Substitutions in a nanobody designed against a glutaredoxin

The target was a glutaredoxin from Nitrospinota.

Target sequence: MKSISLIYSSSCPNYKPTRQMLEEIGLAFIEINQDDLHEGCFGKNFSSPTVLVDNDIVIFGGETDSSEGACTTNLPDNEELRNLLSGLT

Starting nanobody (both chains numbered sequentially): QVKLEESGGGLVQAGRSLRLSCAASEHLRFIFALGWFRQAPGKERESVAVIRLVDDDTSYADSVKGRFTISRDNAKKTLYLQMNSLKPEDTAVYYCAAAKSYRGPFDSWGQGTQVTVSS

The two are predicted to dock like this:
């Protein structure tokens, strides 16, 4: 069973539609709130939101150069996200 | 940071097959998709085949559908392009590349391998 991680920070509230979609499709996922992370911790250097599978494969978002609070651009809509995640169900 | 290296190019007669490989310098992490691209002399680089890492979903240029197959080793270090029924118009430098995010650019590239198809 593959794990799903939602990485986000409160400074980029666009993660909320992503959280809602993950709940609607019924996939279990782990939240990683960047506000709670220290420099060097896993998840700190990602844009908000980022969705990972097995803390390895990027669905959207991705690593950033050490810049904190980076907001993810080009967010998938609900249909696109469902397509990207359909192979996991 | 990820270094990609293509191999398997060469001169081949039309109708024959060739298999390209792409090795990564380290385990690929935080990648959305891998792909093969090609550039013929005097033309712009074009996408040939892309594989999405989450589910191995594939897409192909219309010009290669049914002839080329992208695949990868589940050990995650090698990407392949199987090229069957080669045509002279497939002659190009072939590149492997990685994209780090959905709808993001392919921003990690190999140096390319030449494929020449003679009639």
């Amino acid at each position: 069973m593959k794990s799903i991680s939602l990485i986000y920070s409160s400074s980029c509230p666009n993660y909320k539609p992503t959280r809602q979609m993950l709940e609607e499709i019924g996939l279990a996922f782990i939240e990683i709130n960047q506000d709670d992370l220290h420099e060097g911790c896993f998840g700190k250097n990602f844009s908000s939101p980022t969705v990972l599978v097995d803390n390895d494969i990027v669905i959207f978002g991705g690593e950033t150069d050490s810049s904190e609070g980076a907001c993810t651009t080009n967010l998938p809509d609900n249909e696109e996200l469902r397509n990207l995640l359909s192979g996991l169900t | 940071q990820v270094k990609l290296e293509e191999s398997g190019g060469g001169l081949v007669q039309a109708g024959r097959s060739l298999r390209l490989s792409c090795a990564a310098s380290e385990h690929l992490r935080f990648i959305f998709a891998l792909g093969w691209f090609r550039q013929a002399p005097g033309k712009e680089r074009e996408s040939v085949a892309v594989i999405r890492l989450v589910d191995d979903d594939t897409s192909y240029a219309d010009s290669v559908k049914g002839r080329f197959t992208i695949s990868r080793d589940n050990a995650k270090k090698t990407l392949y392009l199987q090229m069957n029924s080669l045509k002279p118009e497939d002659t190009a430098v072939y590149y492997c590349a990685a994209a780090k995010s959905y709808r993001g650019p392919f921003d990690s590239w190999g140096q390319g391998t030449q494929v020449t198809v003679s009639s």

Every structure and every conclusion about binding below was computed, not measured.

Round 1. Following F30H+V54N, the binder was predicted to bind far less tightly than the starting design, the first template. No reliable pose emerged. In CDR1, F30 had packed against target F42, F46, L52, D56 and E63, with a backbone hydrogen bond to D56. In CDR2, V54 had rested on target I59 and L88 and hydrogen-bonded through its backbone to target K2. Both substitutions put polar groups into largely hydrophobic surroundings, so either could have been responsible.

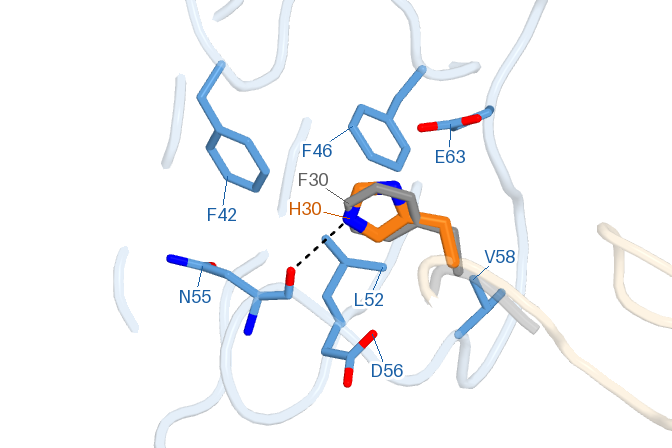
F30H near target F42, F46, L52 and D56, with the old side chain gray, the new one orange and target residues blue. Dashes in these pictures mark polar contacts in a single prediction; some don't hold up in repeat predictions, and the text doesn't count them.

Round 2. When F32M+K100L+Y102D was applied, predicted contact with the target weakened sharply, leaving no dependable pose. F32 in CDR1 had lain against target I59 and L84. In CDR3, K100 had only grazed the target, whereas Y102 had packed against target F60, P76, E80 and L84 and hydrogen-bonded to E80. Losing the rings, and perhaps bringing a negative charge near E80, offered plausible explanations.

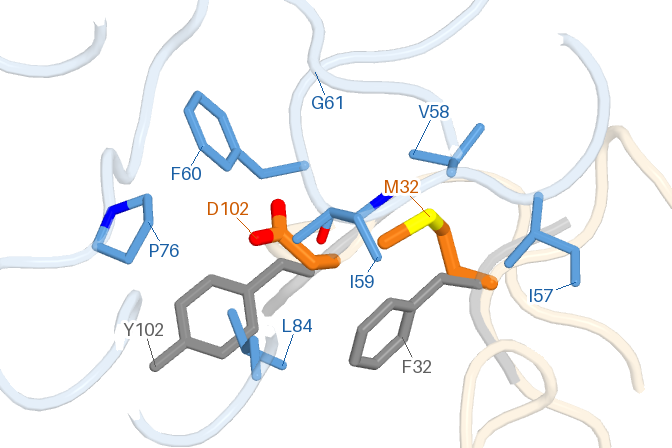
Y102D and F32M laid onto the template's pose, near target I59, F60, P76 and L84.

Round 3. The predicted verdict on R52L+D55T was strongly detrimental, and the complex could not be modelled with confidence. R52 in CDR2 had hydrogen-bonded to N83 and leaned on L84, both in a target helix, while binder D55 had made no lasting contact. Leucine's side chain cannot hydrogen-bond, which made R52L the likelier cause, although it was not tested alone.

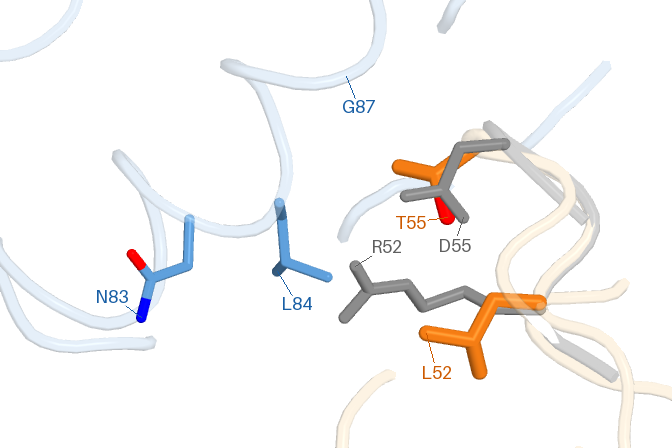
R52L and D55T with target N83, L84 and G87.

Round 4. In the F30N variant, the binder's predicted hold on the target was far weaker, with no settled pose. This single substitution isolated position 30. Asparagine kept the backbone groups needed to pair with target D56, so the loss probably came from replacing the ring against target F42, F46 and L52 with a small polar amide.

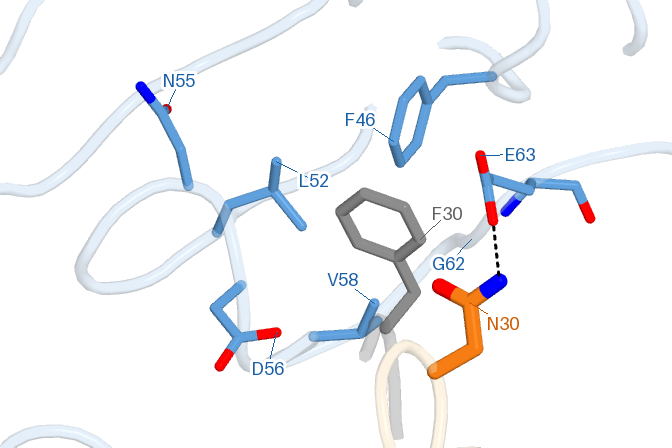
F30N beside target F46, L52, D56 and E63.

Round 5. Following F30G+A99L, the binder was expected to bind much less tightly and found no convincing pose. Glycine left no side chain to cover the target's hydrophobic patch and may also have loosened CDR1. A99 in CDR3 had made no steady contact, and the effect of leucine there could not be separated.

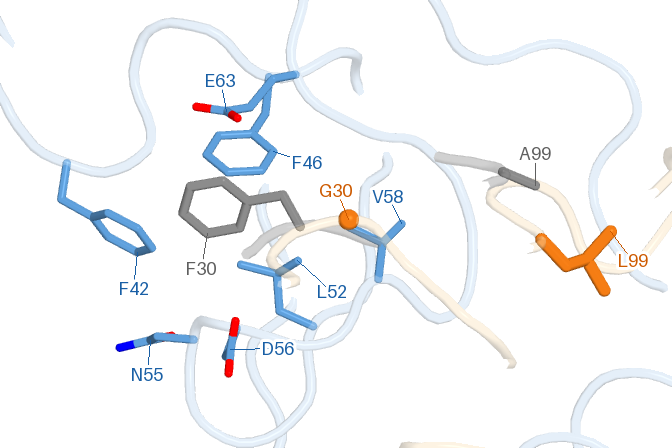
F30G and A99L, with target F42, F46, L52 and D56.

Round 6. When F30G+I31V was applied, modelled contact weakened greatly and the pose was again uncertain. I31 in CDR1 had formed a backbone hydrogen bond with V58 in a target strand. Valine, also branched at the beta carbon, suits such pairing, so the missing F30 ring was the more probable cause.

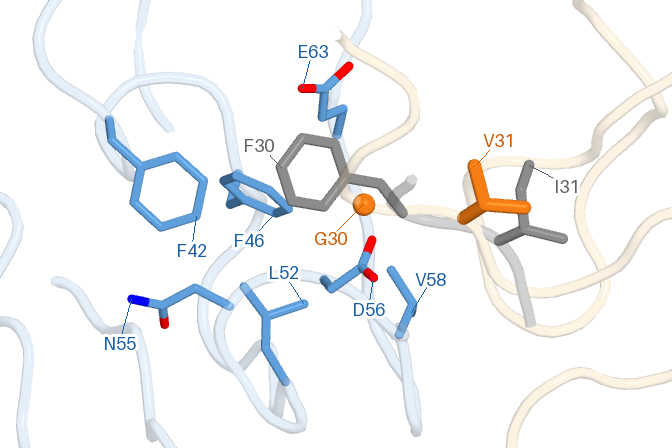
F30G and I31V near target F42, F46, D56 and V58.

Round 7. F30V+I31Y was computed to be highly detrimental and gave no trustworthy pose. Valine kept position 30 hydrophobic but probably lacked the reach to span target F42, F46 and L52. A bulky tyrosine at 31 could also have disturbed the pairing with target V58.

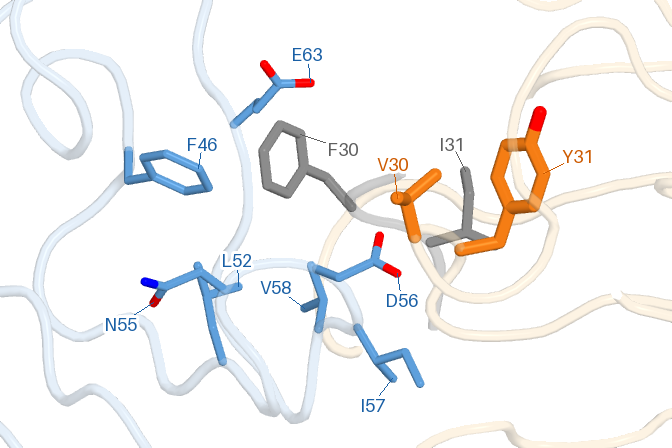
F30V and I31Y laid onto the template's pose, beside target F46, L52, D56 and V58.

Round 8. In the F30R+D55N variant, the predicted hold was much weaker, and the binder could not be placed reliably. Arginine might in principle have paired with target D56 or E63, but it put a charge where the ring had met hydrophobic side chains. D55N, at a binder position without steady contact, seemed less likely to matter.

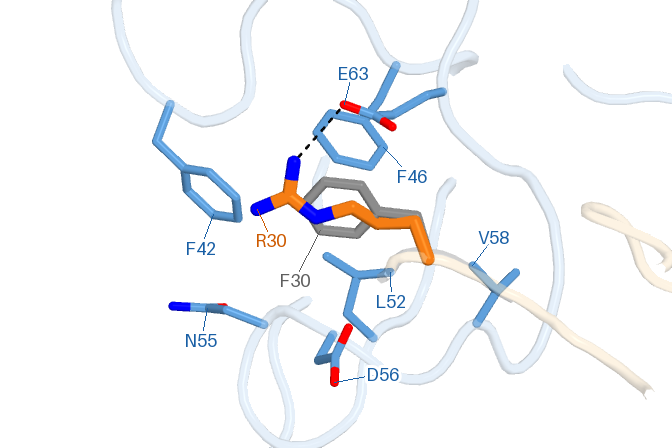
F30R among target F42, F46, L52, D56 and E63.

Round 9. Following F32A+Y102M, the binder was predicted to bind far less tightly, with its pose unresolved. Alanine gave up most of the surface that F32 had laid on target I59 and L84. Methionine offered neither tyrosine's flat face toward target F60 and P76 nor its hydroxyl for target E80. Either loss could have contributed.

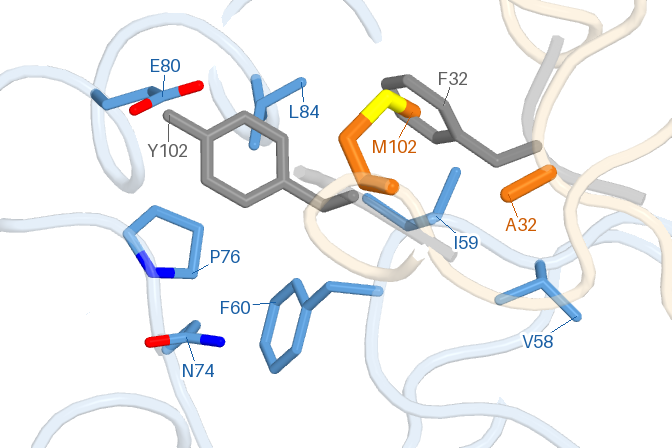
Y102M and F32A with target I59, F60, P76, E80 and L84.

Round 10. When I31Y+F32V+K100N was applied, computed contact weakened severely and no credible pose remained. CDR1 gained bulk beside target V58 and lost the ring against target I59 and L84. Since binder K100 had been peripheral, the CDR1 substitutions were the likelier cause. The starting design remained the template.

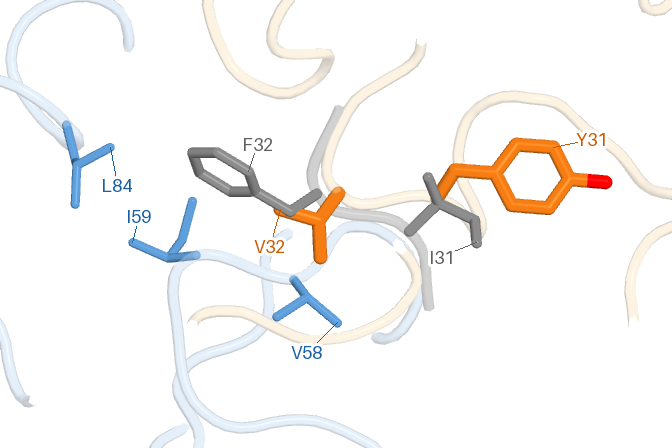
F32V and I31Y laid onto the template's pose, near target V58, I59 and L84.

Round 11. The predicted verdict on L28I+R103G was beneficial, and this variant became the template. Position 28 in CDR1 only brushed target D56 before and after. R103 in CDR3 had packed against target N74 and formed a salt bridge with target E80, whereas glycine merely grazed N74. Meanwhile, binder Y102 gained packing against target N74 and L75. Removing the arginine may have let its neighbour settle closer, and exposed salt bridges often contribute little, but neither substitution was tested alone.

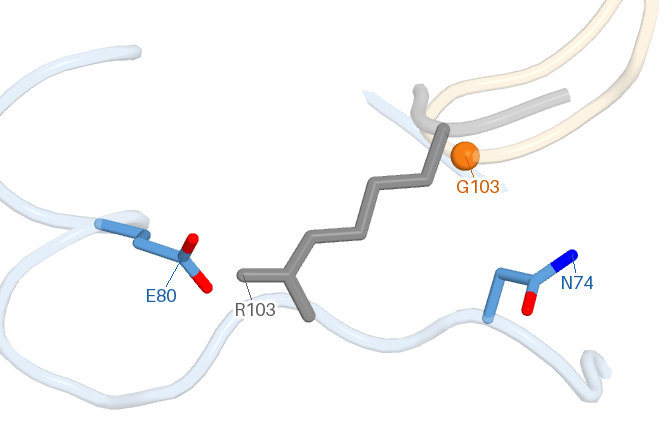
R103G beside target N74 and E80.

Round 12. In the I31V+F32Y+A99L variant, the predicted hold was stronger, and all three substitutions entered the template. V31 kept the backbone bond to target V58, Y32 preserved the ring's packing against target V58, I59 and L84, and L99 stayed out of steady contact. Binder V54 gained packing on target V53, and Y102 gained a backbone hydrogen bond to target I59. Binder R52 lost its packing on target L84, and Y102 lost its packing on target N74 and L75. A slight shift toward the target strand may have helped. The result also pointed to F30G as the problem in rounds 5 and 6.

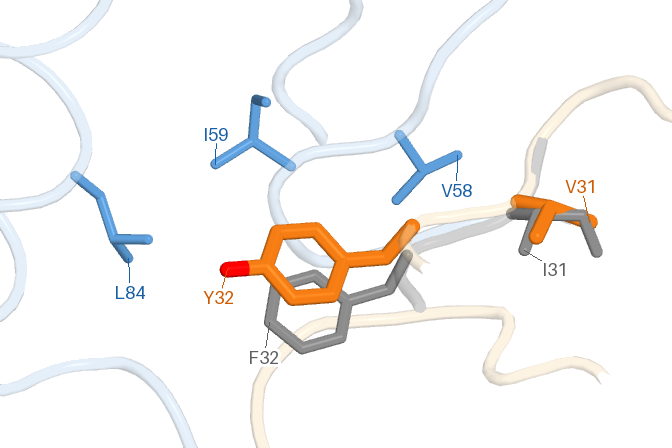
F32Y and I31V with target V58, I59 and L84.

Round 13. Following R29T+S101A, the binder was expected to bind less tightly, and the template was retained. R29 in CDR1 had formed a salt bridge with target D56 and a hydrogen bond to the backbone of target N55, but threonine only skimmed D56. S101 in CDR3 had hydrogen-bonded to the backbone of target G61, which alanine hardly touched. Binder Y102 also lost its bond to target I59 and its packing on L84, and binder V54 left target V53. New contacts, including a salt bridge from binder K100 to target E63, apparently did not compensate.

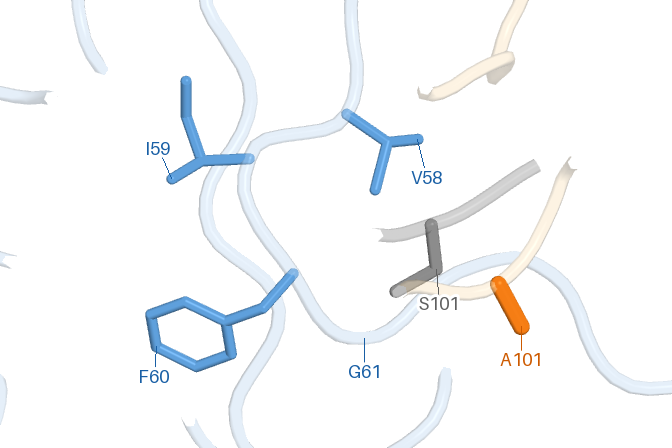
S101A near target I59, F60 and G61.

Round 14. When D107S was applied, predicted contact strengthened, and the variant became the template. Neither aspartate nor serine at this CDR3 position touched the target steadily. A salt bridge appeared between binder framework residue K76 and target D56, but the contacts did not explain how the substitution produced it. An indirect effect on loop shape or overall charge was possible.

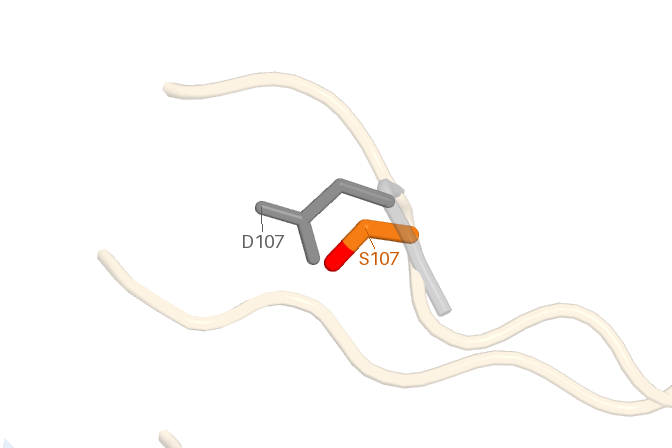
D107S, with no target residue close enough to be drawn.

Round 15. K100Y+Y102W was computed to be beneficial and was carried into the template. Y100 made only glancing contact with target V58 and G61. W102 lost tyrosine's hydrogen bond to target E80 but kept the backbone bond to I59 and the packing on F60, P76, E80 and L84, while also reaching L75. Binder S101 gained packing on target F60 and G61, and binder R52 bonded to the backbone of target N83, although the salt bridge from binder K76 disappeared. The larger ring probably filled this site better, though Y100 may have contributed.

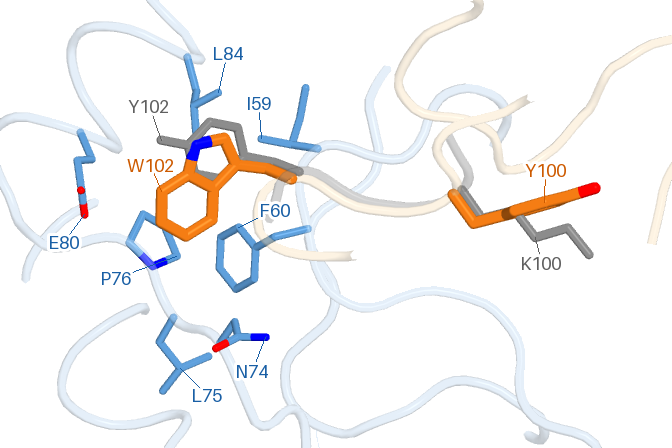
Y102W and K100Y with target F60, L75, P76, E80 and L84.

Round 16. In the F30N+S101Y+W102Y variant, the predicted hold was far weaker, with no reliable pose, so the template stood. Tyrosine at 101 may have crowded target F60 and G61, and the reversion at 102 gave up the larger ring that had reached target L75. However, F30N alone had been enough to lose the pose in round 4, so neither CDR3 substitution could be judged.

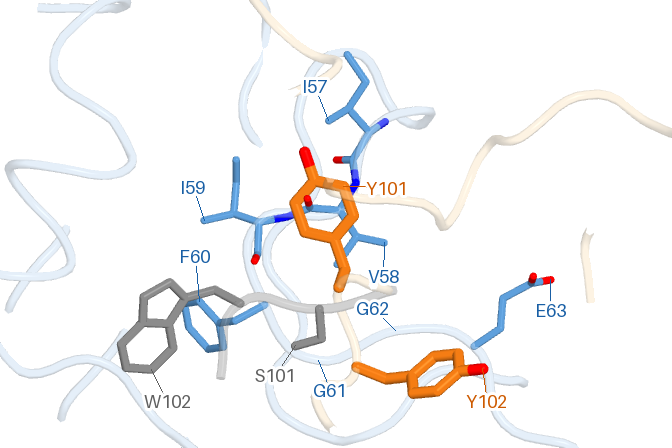
S101Y and W102Y laid onto the template's pose, near target I59, F60, G61 and E63.

The best design came from round 15 and carried L28I+I31V+F32Y+A99L+K100Y+Y102W+R103G+D107S. It was predicted to bind far better than the starting design, with a confidently modelled interface.

Final sequence: QVKLEESGGGLVQAGRSLRLSCAASEHIRFVYALGWFRQAPGKERESVAVIRLVDDDTSYADSVKGRFTISRDNAKKTLYLQMNSLKPEDTAVYYCAALYSWGGPFSSWGQGTQVTVSS

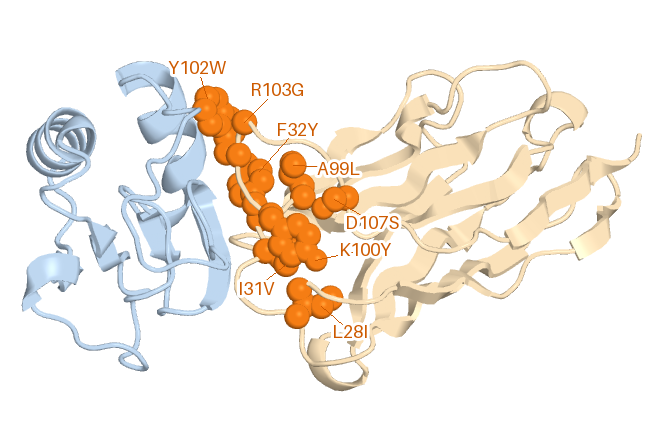
The whole final complex, with the target pale blue, the binder pale orange and the side chains that differ from the start as orange spheres.

The predictions favored aromatic side chains arranged around backbone hydrogen bonds to target D56, V58 and I59. The clearest preference was phenylalanine at binder position 30, against target F42, F46 and L52. Every variant that replaced it lost its pose. Phenylalanine or tyrosine suited position 32, against target I59 and L84, and tyrosine or tryptophan suited position 102, against target F60, P76 and L84, with tryptophan in the best design.

Among the supporting binder positions, the models favored valine or isoleucine at 31 and hydrophobic L53 and V54 against target I57 and I59. They also favored keeping the polar contacts of R29 with target D56, R52 with target N83, and S101 with target G61, although these were only altered in combinations. The salt bridge from position 103 to target E80 appeared dispensable, and serine was preferred to aspartate at 107. On these predictions, the substitutions to avoid were small, polar or charged residues at 30 and, less certainly, non-aromatic residues at 32 or 102 and a bulky ring at 31.